Substitutions in an antibody Fv against a DinB-like domain protein from Deinococcus

The target is a DinB-like domain-containing protein from Deinococcus, possibly one domain of a longer chain. Proteins of this family are typically bundles of helices.

Target sequence: MSEQERIVATALAQQLHTVVFEEDWFKGLLLHVQDVSAEHASRSNPGGTSSAAGQVGHVLYWLRLGQRWLKGEDVEGDQNDSFTTTHVNGAQWQALQAELQAEVESFQQAVVAIQDWDSRKLNTVLNQLTHLAYHAGSIIQILKATA

The binder is an antibody Fv, a VH paired with a VL, and residues are numbered sequentially along each chain.

Starting binder, VH and VL: VH: EVQLQESGPSLVKPSQTLSLTCSVTGDSVTRGAWSWIRKFPGNKLEYMGYIFRSGTARYHPSLKSRISITRDTSKNQYYLQLNSVTTEDTATYYCARKDGDYWGQGTSVTVSS VL: DIVLTQSPATLSVTPGDSVSLSCRASQSVSVILHWYQQKSHESPRLLIKYAELRMSGIPSRFSGSGSGTDFTLSINSVETEDFGMYFCQQSRYGLYTFGGGTKLEIK

In silico complex, binder last:
Amino acid sequence: MSEQERIVATALAQQLHTVVFEEDWFKGLLLHVQDVSAEHASRSNPGGTSSAAGQVGHVLYWLRLGQRWLKGEDVEGDQNDSFTTTHVNGAQWQALQAELQAEVESFQQAVVAIQDWDSRKLNTVLNQLTHLAYHAGSIIQILKATA
Amino acid sequence: EVQLQESGPSLVKPSQTLSLTCSVTGDSVTRGAWSWIRKFPGNKLEYMGYIFRSGTARYHPSLKSRISITRDTSKNQYYLQLNSVTTEDTATYYCARKDGDYWGQGTSVTVSS
Amino acid sequence: DIVLTQSPATLSVTPGDSVSLSCRASQSVSVILHWYQQKSHESPRLLIKYAELRMSGIPSRFSGSGSGTDFTLSINSVETEDFGMYFCQQSRYGLYTFGGGTKLEIK
């Protein structure tokens, strides 16, 4: 791995951590939901598409596929399958948050392990970063609208 | 080039408040996150806490009742306040960018009667 | 609290020897484990982030490996400027902690 590739991998691993777990340009995705009740996380706003819990499930679904794409697997996702979570009880809500944490950390590990970067791998990781940030914003707005 | 420099007293009496300043150049205290770390006699490092870009701080639980990390964005400085110090707070104190890539030189603080 | 245990506490070597320093976590930290060097009268210097990603300007004789609970810093052919303290640090979200350090000293 070249020095330039190490700089890229380090920056991507840091940003994956930041957009979920930290307070930088915005409050990370899991920081927004950590104190939200399962009942509130299950609310959908009128005219909205999903709940906060639904958004977390959606992000988790695509992260799992992203790891498979990073490995070079030729699999397709289904937007409808990504939104199967709509309501959660307390145990399900804690489990869903823990699953997202574990999956982001697994994705970071996969990024760190890349030895030969190419445009496909880089675009896969950038797409997941963009998607995480987008849905962190969606979650913020859903939680405000259903307060 | 990012540079950090600690300043403050080298000697503090027990029960007093330790106050340290970190002056930052080459970056802004409003970008990223900024840490205080200390090294005890015997080479043990303790991560004391850090202040986020938002101005919110996070602290080591053992220090939470007596620590405060704040900033002054107009001076590009951030601060450590540690109340009710004892001889066990004798250490070298470092300010650092939270990512760990830039550190101050460190300042030695002795807590003694 | 995540406790990081470094071993050995002291490692005495001759320049040119290759060495491995261990850091063991009390629970998994995934790959969110970093290595620092601190020489006498200097500030800590970040060597490696995320278990294996060497920082810019760090010589290639330094390498890191591991995930979960067991991590290793390797120095291939120790040079005289490498003597000093080495610390691991975890930054998984929540409380950050340092290991107790390994002193690398001349035999």

The site is formed by one helix running from about Glu3 to Phe21, the acidic loop after it (Glu22, Glu23, Asp24, Trp25), and a stretch of a later helix from Gln101 to Val112. At the start, VH faces the loop: VH Arg53 pairs with target Asp24 and VH Lys98 with target Glu22. VL lies over the helices, where VL Leu53 meets target Ala9, Thr10 and Val112, and VL Arg92 pairs with target Glu105. The structures here are computer predictions, and so are the outcomes, which are judged from the modelled interface; nothing has been measured, and whether any of these designs really binds is unknown.

The first round takes VL Glu52 to Val. This CDR-L2 residue lies against target Val112, an acidic side chain beside a hydrophobic one. The binder is altered by this single substitution, and its predicted grip on the target is tightened. Val52 keeps the contact with target Val112, VL Val31 now reaches that residue too, and VL Ile32 meets target His17. The likely reason is that an uncharged, hydrophobic side chain suits Val112 better than a charged one. The variant becomes the parent sequence.

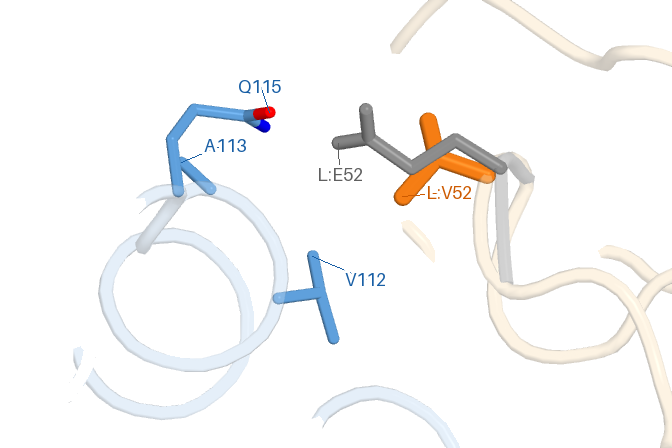
VL Glu52 to Val near target Val112, Ala113 and Gln115, with the old side chain gray, the new one orange and the target's residues blue. Here and below, any dashes link polar atoms that lie close in one sampled model; the text goes by what most predictions agree on, which may be fewer bonds.

Next comes VL Ile32 to Asn, in CDR-L1. Ile32 rests against target His17 and Glu105. It would seem that the substitution leaves predicted affinity about where it was, so the parent sequence is kept. Asn32 gives up both contacts and hydrogen-bonds to target Gln108, while VL Val31 also touches Gln108 and VL Arg92 loses its packing against Glu105. A polar contact may simply be replacing the ones lost.

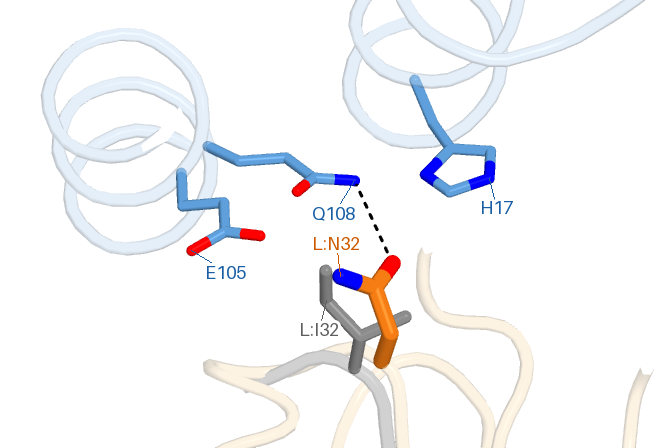
VL Ile32 to Asn, with target His17, Glu105 and Gln108.

The third round takes VL Tyr93 to Leu, in CDR-L3. Tyr93 lies on target Phe21 and hydrogen-bonds to target Gln34. With Leu93 in place, predicted binding stays about level, and the parent sequence does not change. Leu93 has no lasting contact with the target. The tyrosine's contacts therefore appear to count for little in the model.

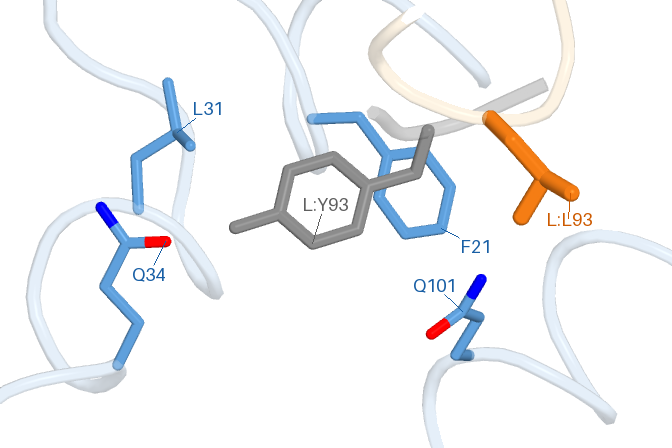
VL Tyr93 to Leu, with target Phe21, Leu31, Gln34 and Gln101.

VH Phe52 to Ala follows, in CDR-H2. Phe52 sits against target Glu23 in the acidic loop. Against the target, the Ala52 variant is predicted to perform better than the parent sequence, and it takes over that role. Ala52 touches both Glu23 and Asp24. VH Tyr50 now meets Glu23, and VH Ser54 trades its hydrogen bond to Glu23 for bonds with the backbone of Asp24. A large aromatic ring gains little from acidic neighbors, and a smaller residue may let the rest of the loop settle closer.

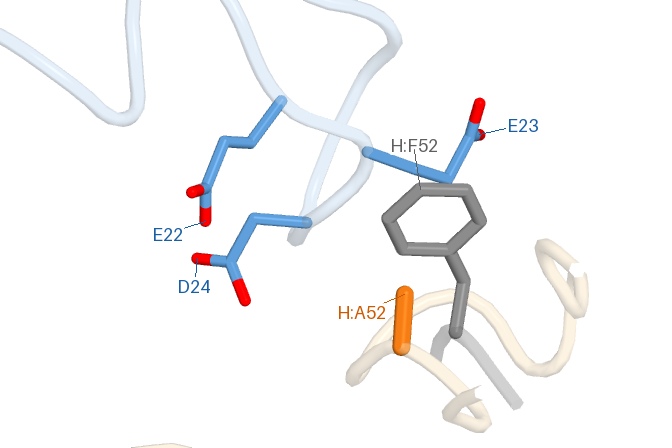
VH Phe52 to Ala, with target Glu22, Glu23 and Asp24.

The next round takes VH Thr56 to Gly, also in CDR-H2, where Thr56 packs against target Glu23. The substitution seems to leave predicted affinity more or less intact, and the parent sequence stays. Gly56 makes only slight contact with Glu23, and VH Tyr50 and VH Arg58 both lose their packing there, but VH Ser54 regains a hydrogen bond to that same residue. That bond may offset the losses.

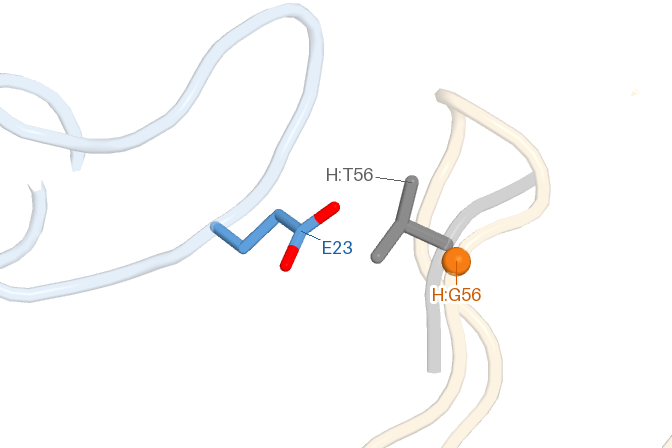
VH Thr56 to Gly, with target Glu23.

Two substitutions now go in together: VH Thr30 to Met, in CDR-H1, and VL Ile32 to Asn, seen earlier alone. VH Thr30 only grazes target Trp25, and VL Ile32 again rests on target His17 and Glu105. If the pair is introduced into the binder, binding to the target is predicted to improve, and the double variant becomes the parent sequence. Met30 still only grazes Trp25. Asn32 again hydrogen-bonds to Gln108, VL Leu53 reaches target Met1, and VL Tyr93 hydrogen-bonds to target Gln101. Asn32 alone left the prediction level, but Met30 has not been tried alone, so the credit cannot be divided, and the contacts do not settle it.

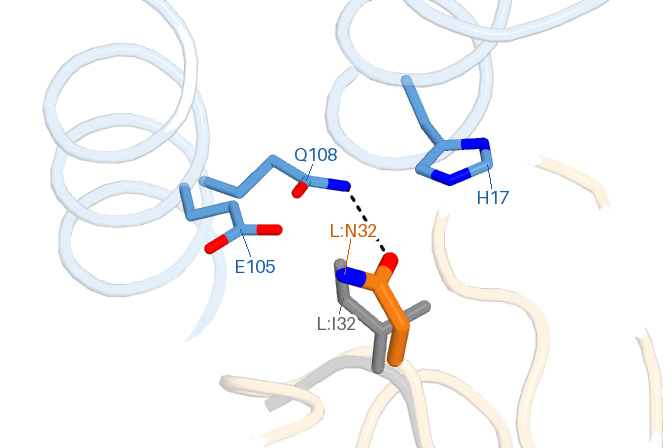
VL Ile32 to Asn in the paired round, with target His17, Glu105 and Gln108.

VH Arg58 to Pro is next. In CDR-H2, Arg58 hydrogen-bonds to the backbone of target Phe21 and lies along target Glu23 and Leu31. The binder is altered by this substitution, yet its predicted grip is kept about as it was, and the parent sequence remains. Pro58 makes only marginal contact with Glu23, and VH Tyr50 and VL Tyr93 each lose a packing contact. In return, the backbone of VH Arg53 bonds to Asp24 and VL Asn32 bonds to His17. These gains may make up for the lost arginine.

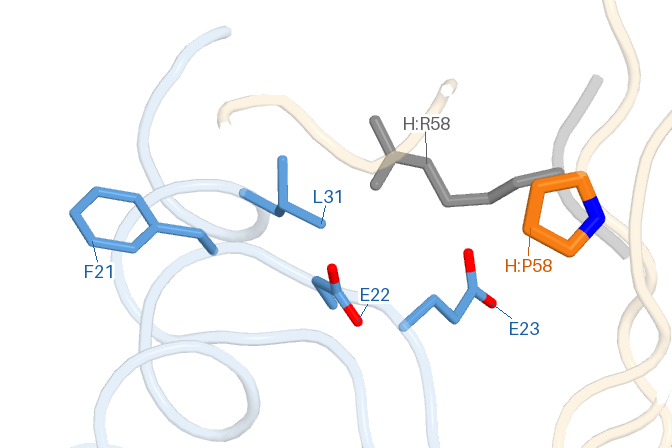
VH Arg58 to Pro, with target Phe21, Glu22, Glu23 and Leu31.

Another pair follows: VH Ser54 to Asp and VL Arg54 to Ile. VH Ser54 bonds with the backbone of target Asp24 and touches Trp25. VL Arg54, in CDR-L2, packs on target Arg6 and bonds to it through its own backbone, despite the like charges. It would seem that the pair leaves predicted affinity lower, and the parent sequence is retained. VH Asp54 keeps a backbone bond with Asp24 but puts a negative charge near Glu23, a probable source of repulsion. VL Ile54 still packs on Arg6 but loses the backbone bond. The two effects cannot be separated.

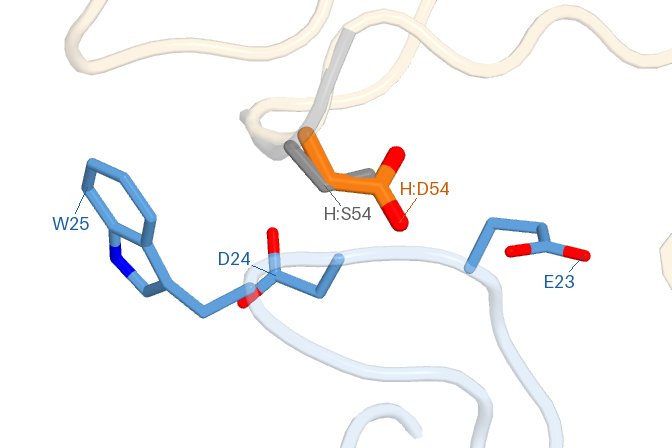
VH Ser54 to Asp, with target Glu23, Asp24 and Trp25.

VL Asn32 to Val returns to CDR-L1, where Asn32 now holds target Gln108 by a hydrogen bond. With Val32 in place, predicted binding stays roughly level, and the parent sequence is unchanged. Val32 packs on target His17 instead, and VL Leu53 loses its contact with Met1. Position 32 seems able to use either a polar or a hydrophobic neighbor.

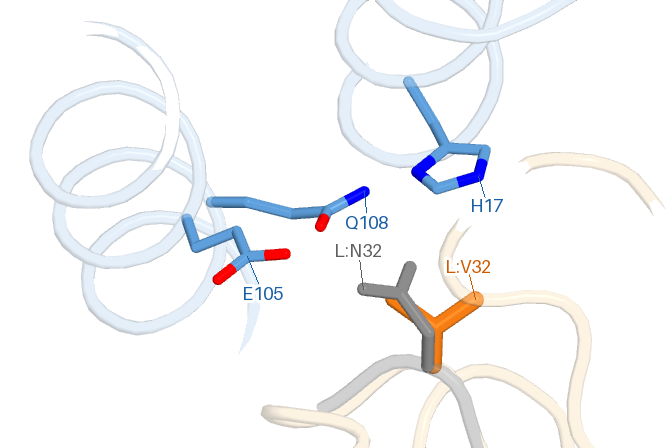
VL Asn32 to Val, with target His17, Glu105 and Gln108.

The following round takes VH Arg53 to Lys. Arg53 forms a salt bridge with target Asp24 and packs on Asp24 and Trp25. Against the target, the Lys53 variant is predicted to perform on par with the parent sequence, which is kept. Lys53 makes the same contacts, as might be expected when one positive side chain replaces another.

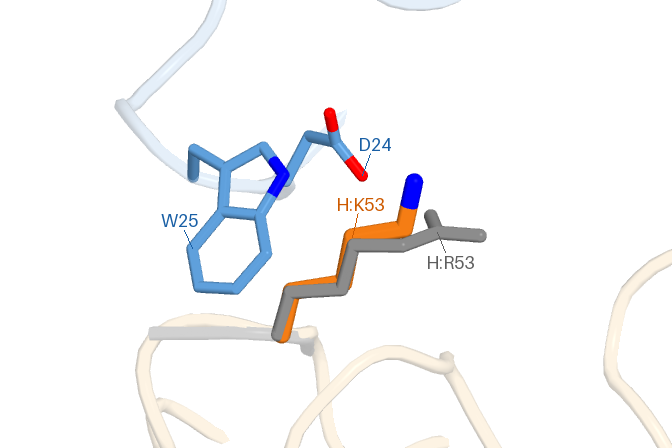
VH Arg53 to Lys, with target Asp24 and Trp25.

VL Ser30 to Tyr comes next, in CDR-L1, where Ser30 packs on target Glu105. The substitution seems to diminish predicted affinity, and the parent sequence stands. Tyr30 still touches Glu105, but VL Tyr93 loses both its hydrogen bond and its packing with Gln101. The bulkier side chain may be disturbing its neighbors.

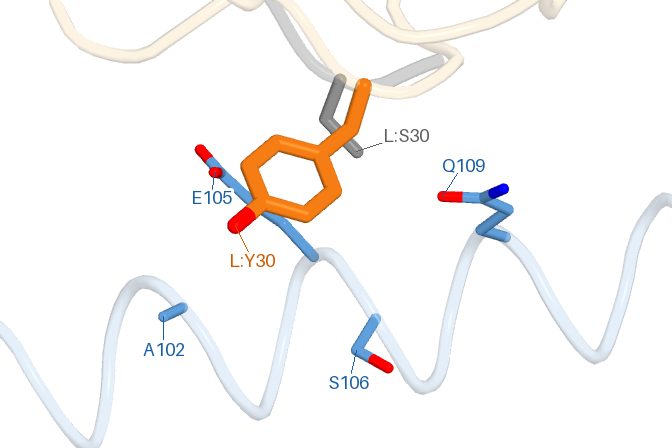
VL Ser30 to Tyr, with target Ala102, Glu105, Ser106 and Gln109.

VH Ser54 is then taken to Arg. Ser54 holds the backbone of target Asp24 and touches Trp25. If Arg54 is introduced into the binder, predicted binding will stay about the same, so the parent sequence does not change. Arg54 adds a salt bridge with Glu23, keeps a backbone bond with Asp24 and spreads over Trp25 and Phe26. Its charge suits the acidic loop, but the contacts do not show why the gain fails to count.

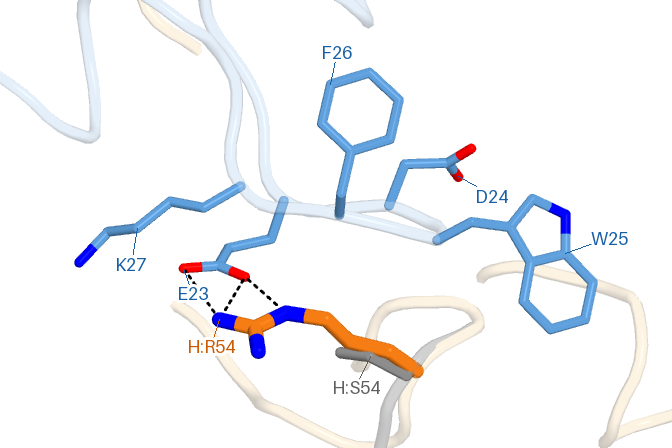
VH Ser54 to Arg, with target Glu23, Asp24, Trp25, Phe26 and Lys27.

A further pair joins VH Ala33 to Ser, in CDR-H1, with VL Tyr93 to Gly. VH Ala33 has no lasting contact with the target, while VL Tyr93 packs on target Phe21 and Gln101 and hydrogen-bonds to Gln101. The binder is altered by both substitutions, and its predicted grip is tightened; the double variant becomes the parent sequence. VH Ser33 just grazes Asp24, and VL Gly93 has only faint contact with His17, Phe21 and Gln101. VL Ser30 gains a hydrogen bond to the backbone of Glu105, perhaps because the smaller residue frees space. Neither substitution can be credited separately.

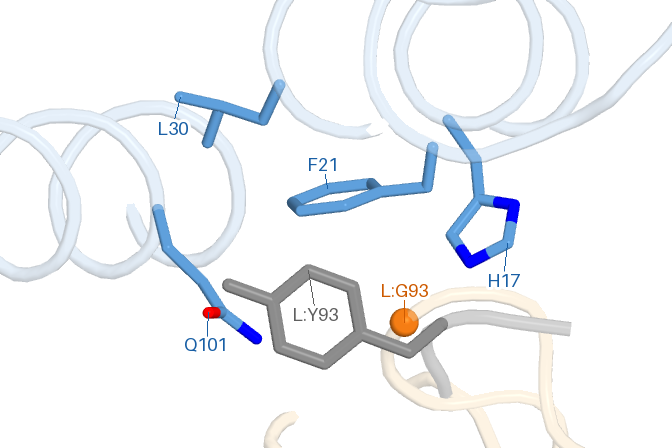
VL Tyr93 to Gly, with target His17, Phe21, Leu30 and Gln101.

The next substitution is VL Leu53 to Trp, in CDR-L2, where Leu53 nestles among target Met1, Ala9, Thr10 and Val112. It would seem that Trp53 leaves predicted affinity far lower, and the parent sequence is kept. Trp53 touches Met1, Arg6, Ala9 and Val112 but loses Thr10, while VL Val52 loses Val112 and VL Arg54 loses its packing on Arg6. The large ring system is probably too bulky here and pushes its neighbors away.

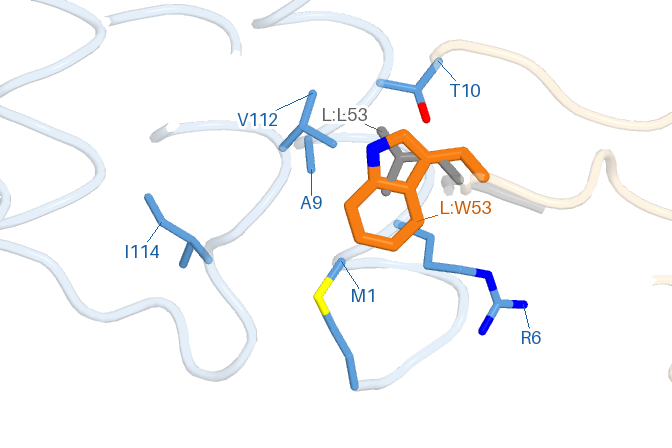
VL Leu53 to Trp, with target Met1, Arg6, Ala9, Thr10, Val112 and Ile114.

The best design overall is therefore the parent sequence carrying VH Met30, Ser33 and Ala52 with VL Val52, Asn32 and Gly93. It is predicted to be far better than the starting binder.

Final binder, VH and VL: VH: EVQLQESGPSLVKPSQTLSLTCSVTGDSVMRGSWSWIRKFPGNKLEYMGYIARSGTARYHPSLKSRISITRDTSKNQYYLQLNSVTTEDTATYYCARKDGDYWGQGTSVTVSS VL: DIVLTQSPATLSVTPGDSVSLSCRASQSVSVNLHWYQQKSHESPRLLIKYAVLRMSGIPSRFSGSGSGTDFTLSINSVETEDFGMYFCQQSRGGLYTFGGGTKLEIK

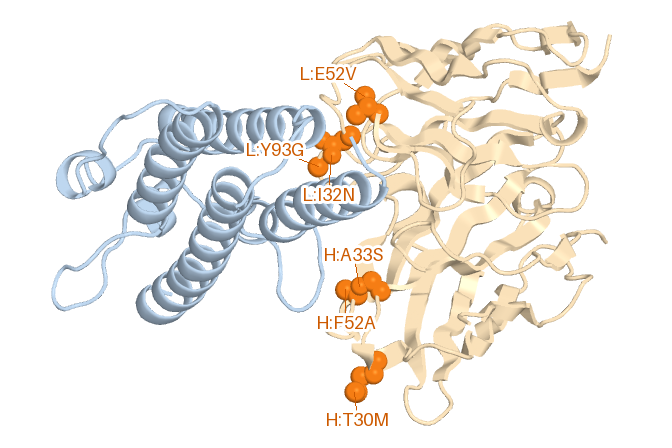
The whole final complex, target pale blue and binder pale orange, with the side chains that differ from the start as orange spheres.

For this target, the predictions favor a binder that treats the two halves of the site differently. Toward the acidic loop, VH needs positive charge and little bulk: Arg or Lys at 53 for Asp24, and a small residue such as Ala at 52 rather than Phe. VH 54 accepts Ser or Arg; Asp is best avoided near Glu23, though it was tried only alongside a change in VL. VH 56 and 58 tolerate replacement. Over the helices, VL 52 and 53 should be hydrophobic and modest in size, with Val and Leu meeting Val112; an acid at 52 is disfavored, and Trp at 53 strongly so. VL 30 should stay small, as Ser does beside Glu105. VL 32 is permissive, and VL 93 does not need its tyrosine, though the benefit seen with Gly came together with VH Ser33. VH Lys98 and VL Arg92 pair with Glu22 and Glu105 in the final model; neither was varied, so keeping them is a sensible inference rather than a tested lesson.